Biochemist: The target is a fimbrial-type adhesion domain-containing protein from Stenotrophomonas: MTVTCLVPVRFAFMGIDNTGDSASVATRYGLGLSPDAEKIGGAVISFKDPSSDGSPVHYTRSEDGGQQWEPSGNEGSTWLGKVSINGFSTAPGVVTGPDPIASLQVDLEVRTYVQPTNALTIDDNVPIHGSATVDLIYL

The starting binder is a nanobody, numbered sequentially along its chain: EVQLVESGGGLVQAGGSLRLSCAASGSIISIAIVGWYRQAPGKQRVVVASIYFNGRIYYSNSVKGRFTISRDNAKNTVYLQMNSLKPEDTAVYYCWLLTSDDREYWGQGTQVTVSS

Here is the predicted structure of the unmutated complex.
Amino acid sequence: MTVTCLVPVRFAFMGIDNTGDSASVATRYGLGLSPDAEKIGGAVISFKDPSSDGSPVHYTRSEDGGQQWEPSGNEGSTWLGKVSINGFSTAPGVVTGPDPIASLQVDLEVRTYVQPTNALTIDDNVPIHGSATVDLIYL
Amino acid sequence: EVQLVESGGGLVQAGGSLRLSCAASGSIISIAIVGWYRQAPGKQRVVVASIYFNGRIYYSNSVKGRFTISRDNAKNTVYLQMNSLKPEDTAVYYCWLLTSDDREYWGQGTQVTVSS
Repeated sequence: MTVTCLVPVRFAFMGIDNTGDSASVATRYGLGLSPDAEKIGGAVISFKDPSSDGSPVHYTRSEDGGQQWEPSGNEGSTWLGKVSINGFSTAPGVVTGPDPIASLQVDLEVRTYVQPTNALTIDDNVPIHGSATVDLIYL
Repeated sequence: EVQLVESGGGLVQAGGSLRLSCAASGSIISIAIVGWYRQAPGKQRVVVASIYFNGRIYYSNSVKGRFTISRDNAKNTVYLQMNSLKPEDTAVYYCWLLTSDDREYWGQGTQVTVSS
């Protein structure tokens, strides 16, 4: 995933679950429902290896809509939140929020967690289908 | 601790309208996902509509175009305007809220009955 701006700007990301809260863990991204309206599982979407113009950048997270910020992530990774926003700083450990940057390159990783078959009422194959939007928020 | 209190349910004829309200304790609606679920007799509780703290909205296909979710952050209240009601909309309607600490909160439910 790549973001390019004409001038440096502060921004953050939030995820939107387009499956209407079908995740078995509510803060994950849904995978749909069984025919009996059972939650199939959930996905975690993570950022990996963020950079700006070839230089590493660091994660910062707000759980209150951008009022307060904390360093986030470990070993170059953090999750895309549905009730939090994730931005980027040029230095680690900052609490002042995202720094203005003109470019971002970052990988997205999707990990899916499916409920065990003994937790579901299934007689046939159940489709797994998720849908999420990555929403960019200017700060 | 968040408490959710629904109001506005009742009996209405098909084609009618109702407005549900959900008042939350504390100023939490502005930083949470809030929404409405419903449970018809003998069925699972399913999502009707939700609104993200940044204003993004989800509607289930069965209510899209007929129902409108909105919020008033100053009153810490979320609303569901239900128009063109059908007998299939008969259910207990629940207010729902999700916080960043993976906590879900539910109201007590309010009955909506649509007569033909």

Structural biologist: Every structure and every effect on binding here comes from computation, not experiment.

Biochemist: The first round is I33L in the binder's CDR1, where I33 rests against target K82 and V83. Is predicted binding tighter or looser?

Structural biologist: Far looser, and no reliable pose emerges. Leucine only moves a branch along the side chain, so shape may matter in this setting. The starting design remains the parent, the best so far.

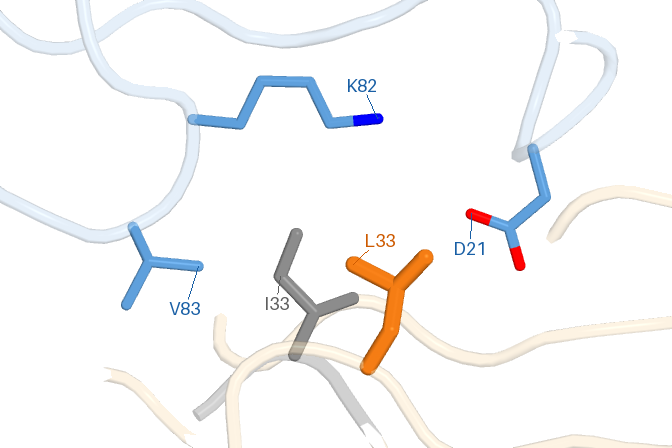
I33L near target D21, K82 and V83, with the old side chain gray, the new one orange and target residues blue. Each close-up shows one of several predicted models, with close polar atoms joined by dashes; only those that persist from model to model count as bonds in the text.

Biochemist: Next come Y58L in CDR2 and T99R in CDR3. Y58 lies against target N18, T19 and G20, while T99 grazes T27 and V83. True or false: the pair costs binding.

Structural biologist: False; predicted binding improves, and both edits carry forward. L58 now meets target I16, and R99 only brushes V83. Pairing leucine with a hydrophobic strand residue plausibly helps, but neither edit is tried alone.

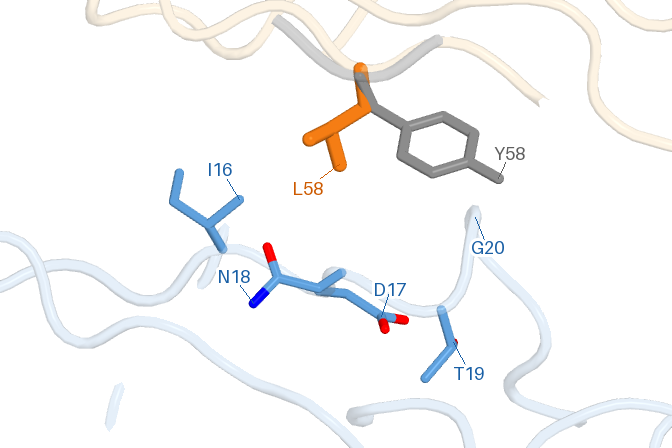
Y58L beside target residues I16 through G20.

Biochemist: Now I31Q and I33L in CDR1, with S100G in CDR3. I31 contacts target D64, I33 contacts K82 and V83, and S100 contacts E63 and V83. Does the binder attach better?

Structural biologist: Yes, it is predicted to, and this becomes the parent. Q31 stays against D64, while L33 and G100 touch the target only lightly. Binder F53 trades target V83 for I137, and binder L98 leaves A26 and T27. Glutamine may suit an acidic neighbour, and glycine may let the loop resettle, but the credit can't be divided. Evidently the effect of I33L depends on its surroundings.

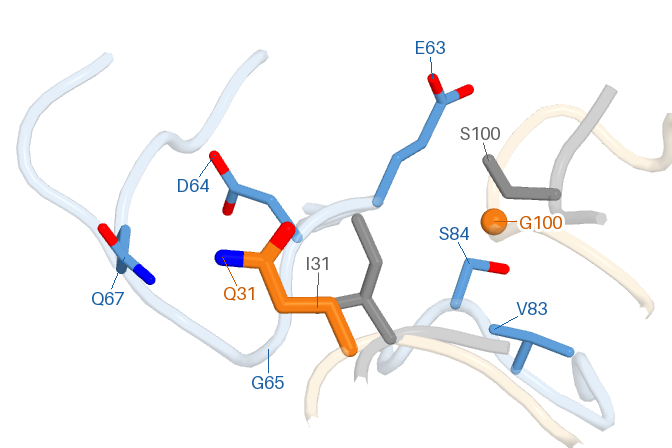
I31Q and S100G with target E63, D64, G65, Q67, V83 and S84.

Biochemist: What about Y52K in CDR2 with D101G in CDR3? Y52 sits on target M14 and I16 and hydrogen-bonds to the D17 backbone; D101 skims E63. Tighter or looser?

Structural biologist: Much looser in the prediction, with no dependable placement, so both are dropped. Lysine puts a charge where a ring covered hydrophobic residues, which could be costly, though the glycine may contribute too.

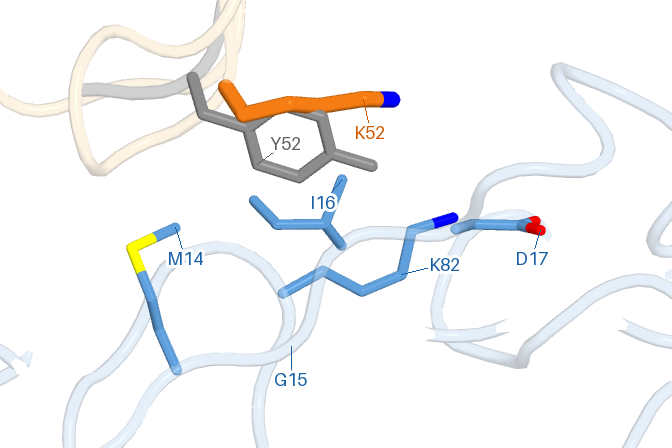
Y52K, laid onto the parent's pose, near target M14, I16, D17 and K82.

Biochemist: True or false: Y52W alone, changing the ring on target M14 and I16, costs binding.

Structural biologist: True; the predicted loss is large, and the pose becomes uncertain. Tryptophan is aromatic, but it is bulkier and probably cannot reproduce tyrosine's bond to target D17. The parent stays.

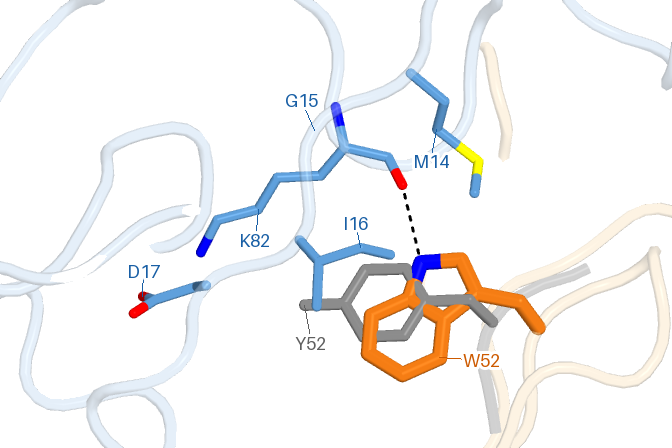
Y52W with target M14, G15, I16, D17 and K82.

Biochemist: Y52N replaces that same ring with a small amide. Does it attach better?

Structural biologist: No, it is expected to attach far less well, without a trustworthy pose, and is discarded. Asparagine can hydrogen-bond, but is probably too short to reach target D17 while covering M14 and I16.

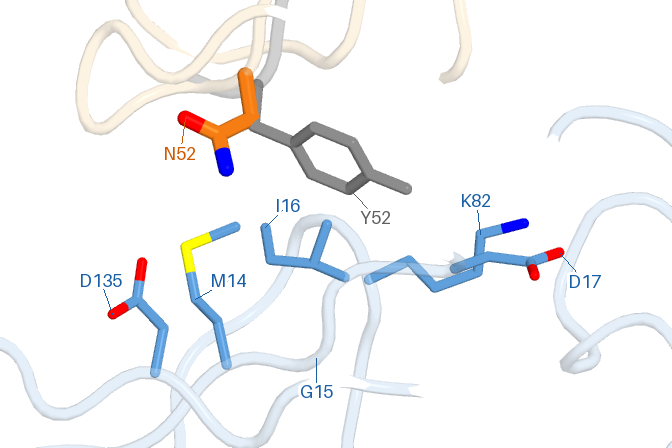
Y52N, placed on the parent's pose, near target M14, I16, D17 and D135.

Biochemist: Take Y52F, F53G and G100S together. Besides Y52's contacts, this involves F53, which nestles against target M14, G65, I85 and I137, and G100, which grazes E63, V83 and S84. Which way does binding go?

Structural biologist: Toward much looser, by prediction, and no convincing complex forms. Losing a hydroxyl at 52 or a whole ring at 53 could each hurt, as could reversing the glycine edit. None is singled out, and none is kept.

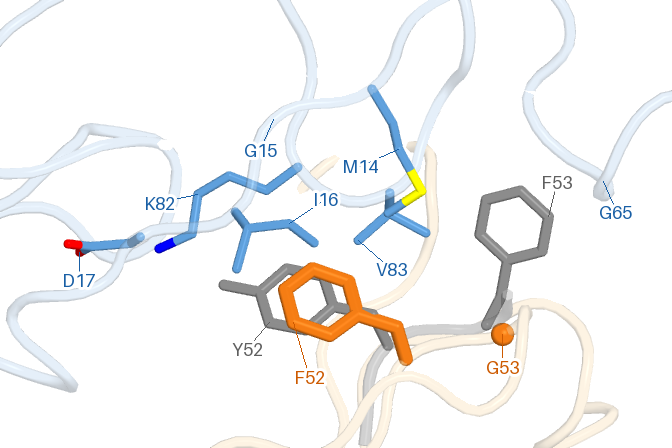
Y52F and F53G, overlaid on the parent's pose, with target M14, I16, D17, G65 and V83.

Biochemist: S50H changes a CDR2 residue with no consistent target contact. True or false: it costs binding.

Structural biologist: False; the modelled binding gains, making this the parent. H50 just brushes target G20, binder E104 picks up A26, and binder V47 leaves G20. Histidine may fill spare room by that loop, but such light contact doesn't really explain the gain.

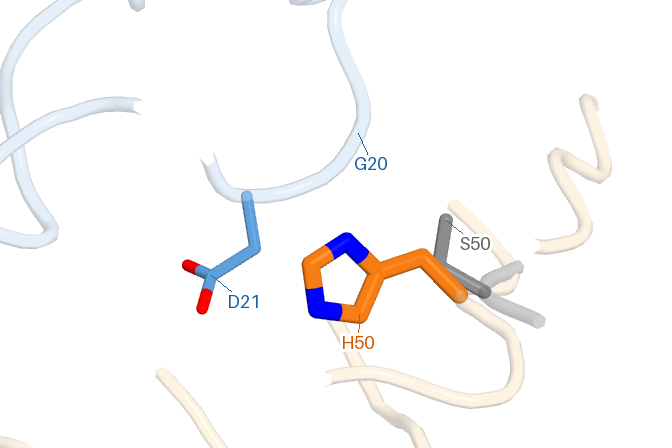
S50H beside target G20 and D21.

Biochemist: Now L33Y with D102I in CDR3. L33 leans on target K82, and D102 on T27. Is attachment better?

Structural biologist: No, the prediction is far weaker, so the parent stands. Y33 touches K82 and V83, I102 keeps T27, and binder D101 gains hydrogen bonds to target W79 and the K82 backbone, plus contact with G81. These additions don't account for the loss. The ring may be awkward at 33, but either edit could be responsible.

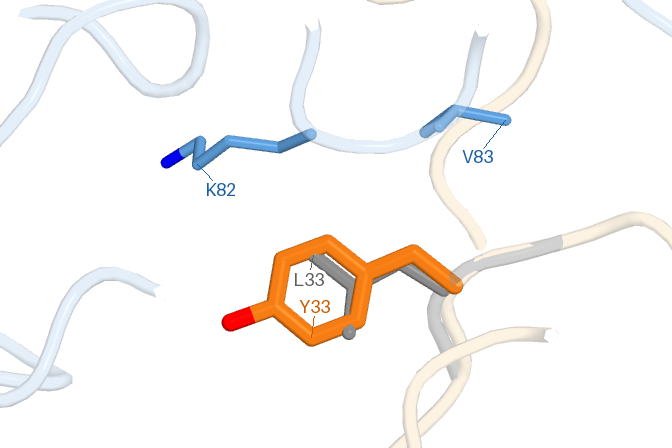
L33Y next to target K82 and V83.

Biochemist: L98V shortens a CDR3 side chain resting on target V83. Tighter or looser?

Structural biologist: Looser, according to the model, and it is set aside. V98 still meets V83, but binder L33 shifts from target K82 to V83, and binder E104 loses A26. Leucine's extra reach probably fills this hydrophobic spot better.

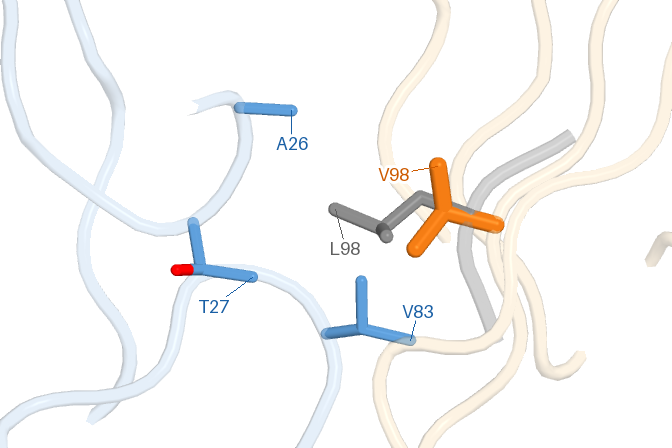
L98V with target A26, T27 and V83.

Biochemist: True or false: E104M, at a CDR3 position touching target A26, costs binding.

Structural biologist: True, and heavily so in the prediction, so E104 stays. Methionine still touches A26, leaving the contacts no help as an explanation. Glutamate might matter for its charge or for the loop's shape.

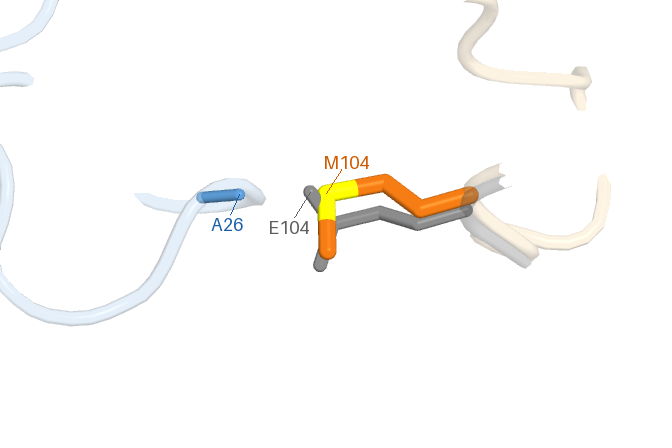
E104M beside target A26.

Biochemist: In the parent, Q31 rests on target D64 and hydrogen-bonds to its backbone. Does Q31N attach better?

Structural biologist: No, predicted attachment is about as before. N31 preserves both interactions, suggesting that either amide length can serve here. The parent keeps Q31.

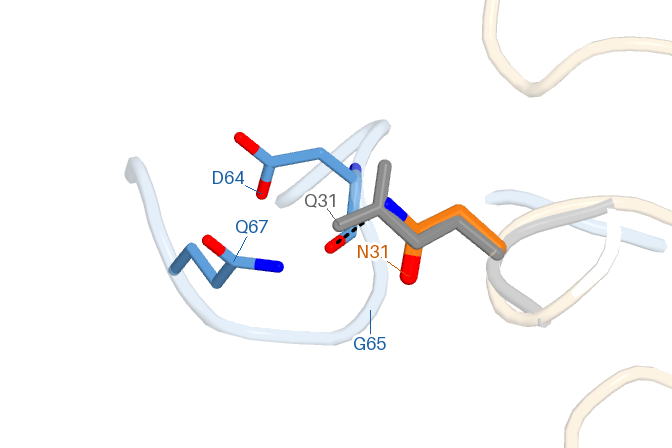
Q31N near target D64, G65 and Q67.

Biochemist: D102Y puts a ring where aspartate contacts target T27. Tighter or looser?

Structural biologist: Neither; it is predicted to bind about as well and isn't adopted. Y102 touches target T27, W79 and V83, and hydrogen-bonds to the backbone of K82, V83 and S84 and to the S84 side chain. Meanwhile binder L33 moves from K82 to V83, Y52 gains K82, and E104 loses A26. The new bonds may merely repay the cost of displacing water and rearranging neighbours.

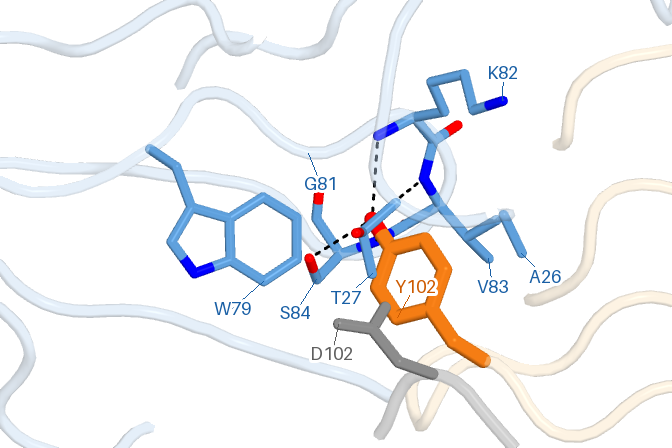
D102Y with target T27, W79, K82, V83 and S84.

Biochemist: True or false: L33K, replacing the leucine against target K82, costs binding.

Structural biologist: True; computed binding falls sharply, and L33 stays. K33 brings a positive charge close to that of target K82, so repulsion is the likely reason. Binder E104 also loses target A26.

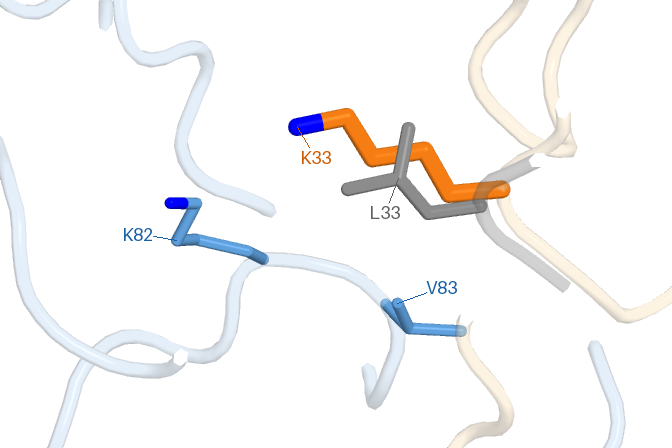
L33K near target K82 and V83.

Biochemist: Consider Y52F with F53W. Y52 covers target M14 and I16 and bonds to D17, while F53 meets M14, G65, I85 and I137. Does this attach better?

Structural biologist: No, far less well in the model, and neither edit is kept. Both rings retain their packing partners, and W53 adds a hydrogen bond to the target V83 backbone, but F52 cannot bond to D17. Binder Q31 also loses its bond to D64, L33 leaves K82 and N54 leaves M14, while V47 regains G20. The missing hydroxyl fits the other results at 52, though the larger ring at 53 may also disturb the fit.

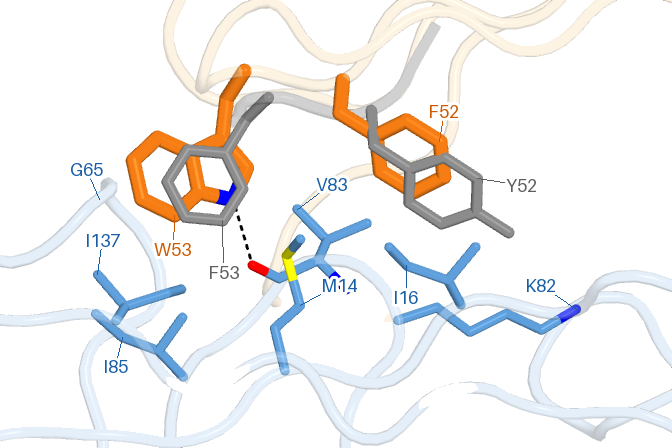
Y52F and F53W with target M14, I16, G65, V83, I85 and I137.

Biochemist: Y52V puts a small hydrophobic residue in place of the tyrosine spanning target M14, I16 and D17. Tighter or looser?

Structural biologist: The prediction is much looser, with no settled pose, so Y52 stays. Valine has neither the reach nor the hydroxyl, suggesting that hydrophobicity alone is insufficient.

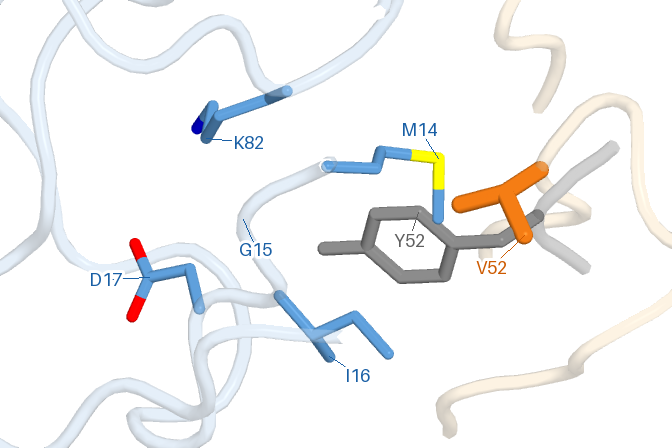
Y52V beside target M14, G15, I16, D17 and K82.

Biochemist: Which design is best overall, then?

Structural biologist: The parent from the S50H round, carrying I31Q, I33L, S50H, Y58L, T99R and S100G. It is predicted to bind far better than the start, with a confidently modelled interface.

Its sequence is: EVQLVESGGGLVQAGGSLRLSCAASGSIISQALVGWYRQAPGKQRVVVAHIYFNGRILYSNSVKGRFTISRDNAKNTVYLQMNSLKPEDTAVYYCWLLRGDDREYWGQGTQVTVSS

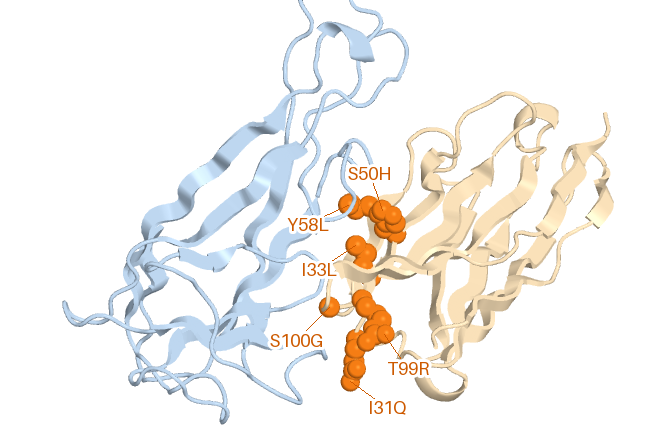
The final complex, with the target pale blue, the binder pale orange and side chains that differ from the start as orange spheres.

Biochemist: What does this target want from a binder?

Structural biologist: The predictions favor a CDR2 that covers the hydrophobic strand residues M14, I16, I85 and I137. Binder Y52 appears central, combining a ring with a bond to the target D17 backbone; every variant replacing it fares far worse. F53 and L58 extend that cover, though neither is tested alone. Around it, binder N54 hydrogen-bonds to target D135, R56 forms a salt bridge with D135, and framework Y37 hydrogen-bonds to D21, all modelled contacts that no edit probes.

Elsewhere on the binder, the predictions favor histidine over serine at 50, leucine over valine at 98 against target V83, and glutamate over methionine at 104. Either amide suits 31 beside target D64, and 102 accepts aspartate or tyrosine. Leucine at 33 works only alongside other edits. Avoid replacing Y52, placing a positive charge at 33 beside target K82, or assuming that extra contacts mean tighter predicted binding.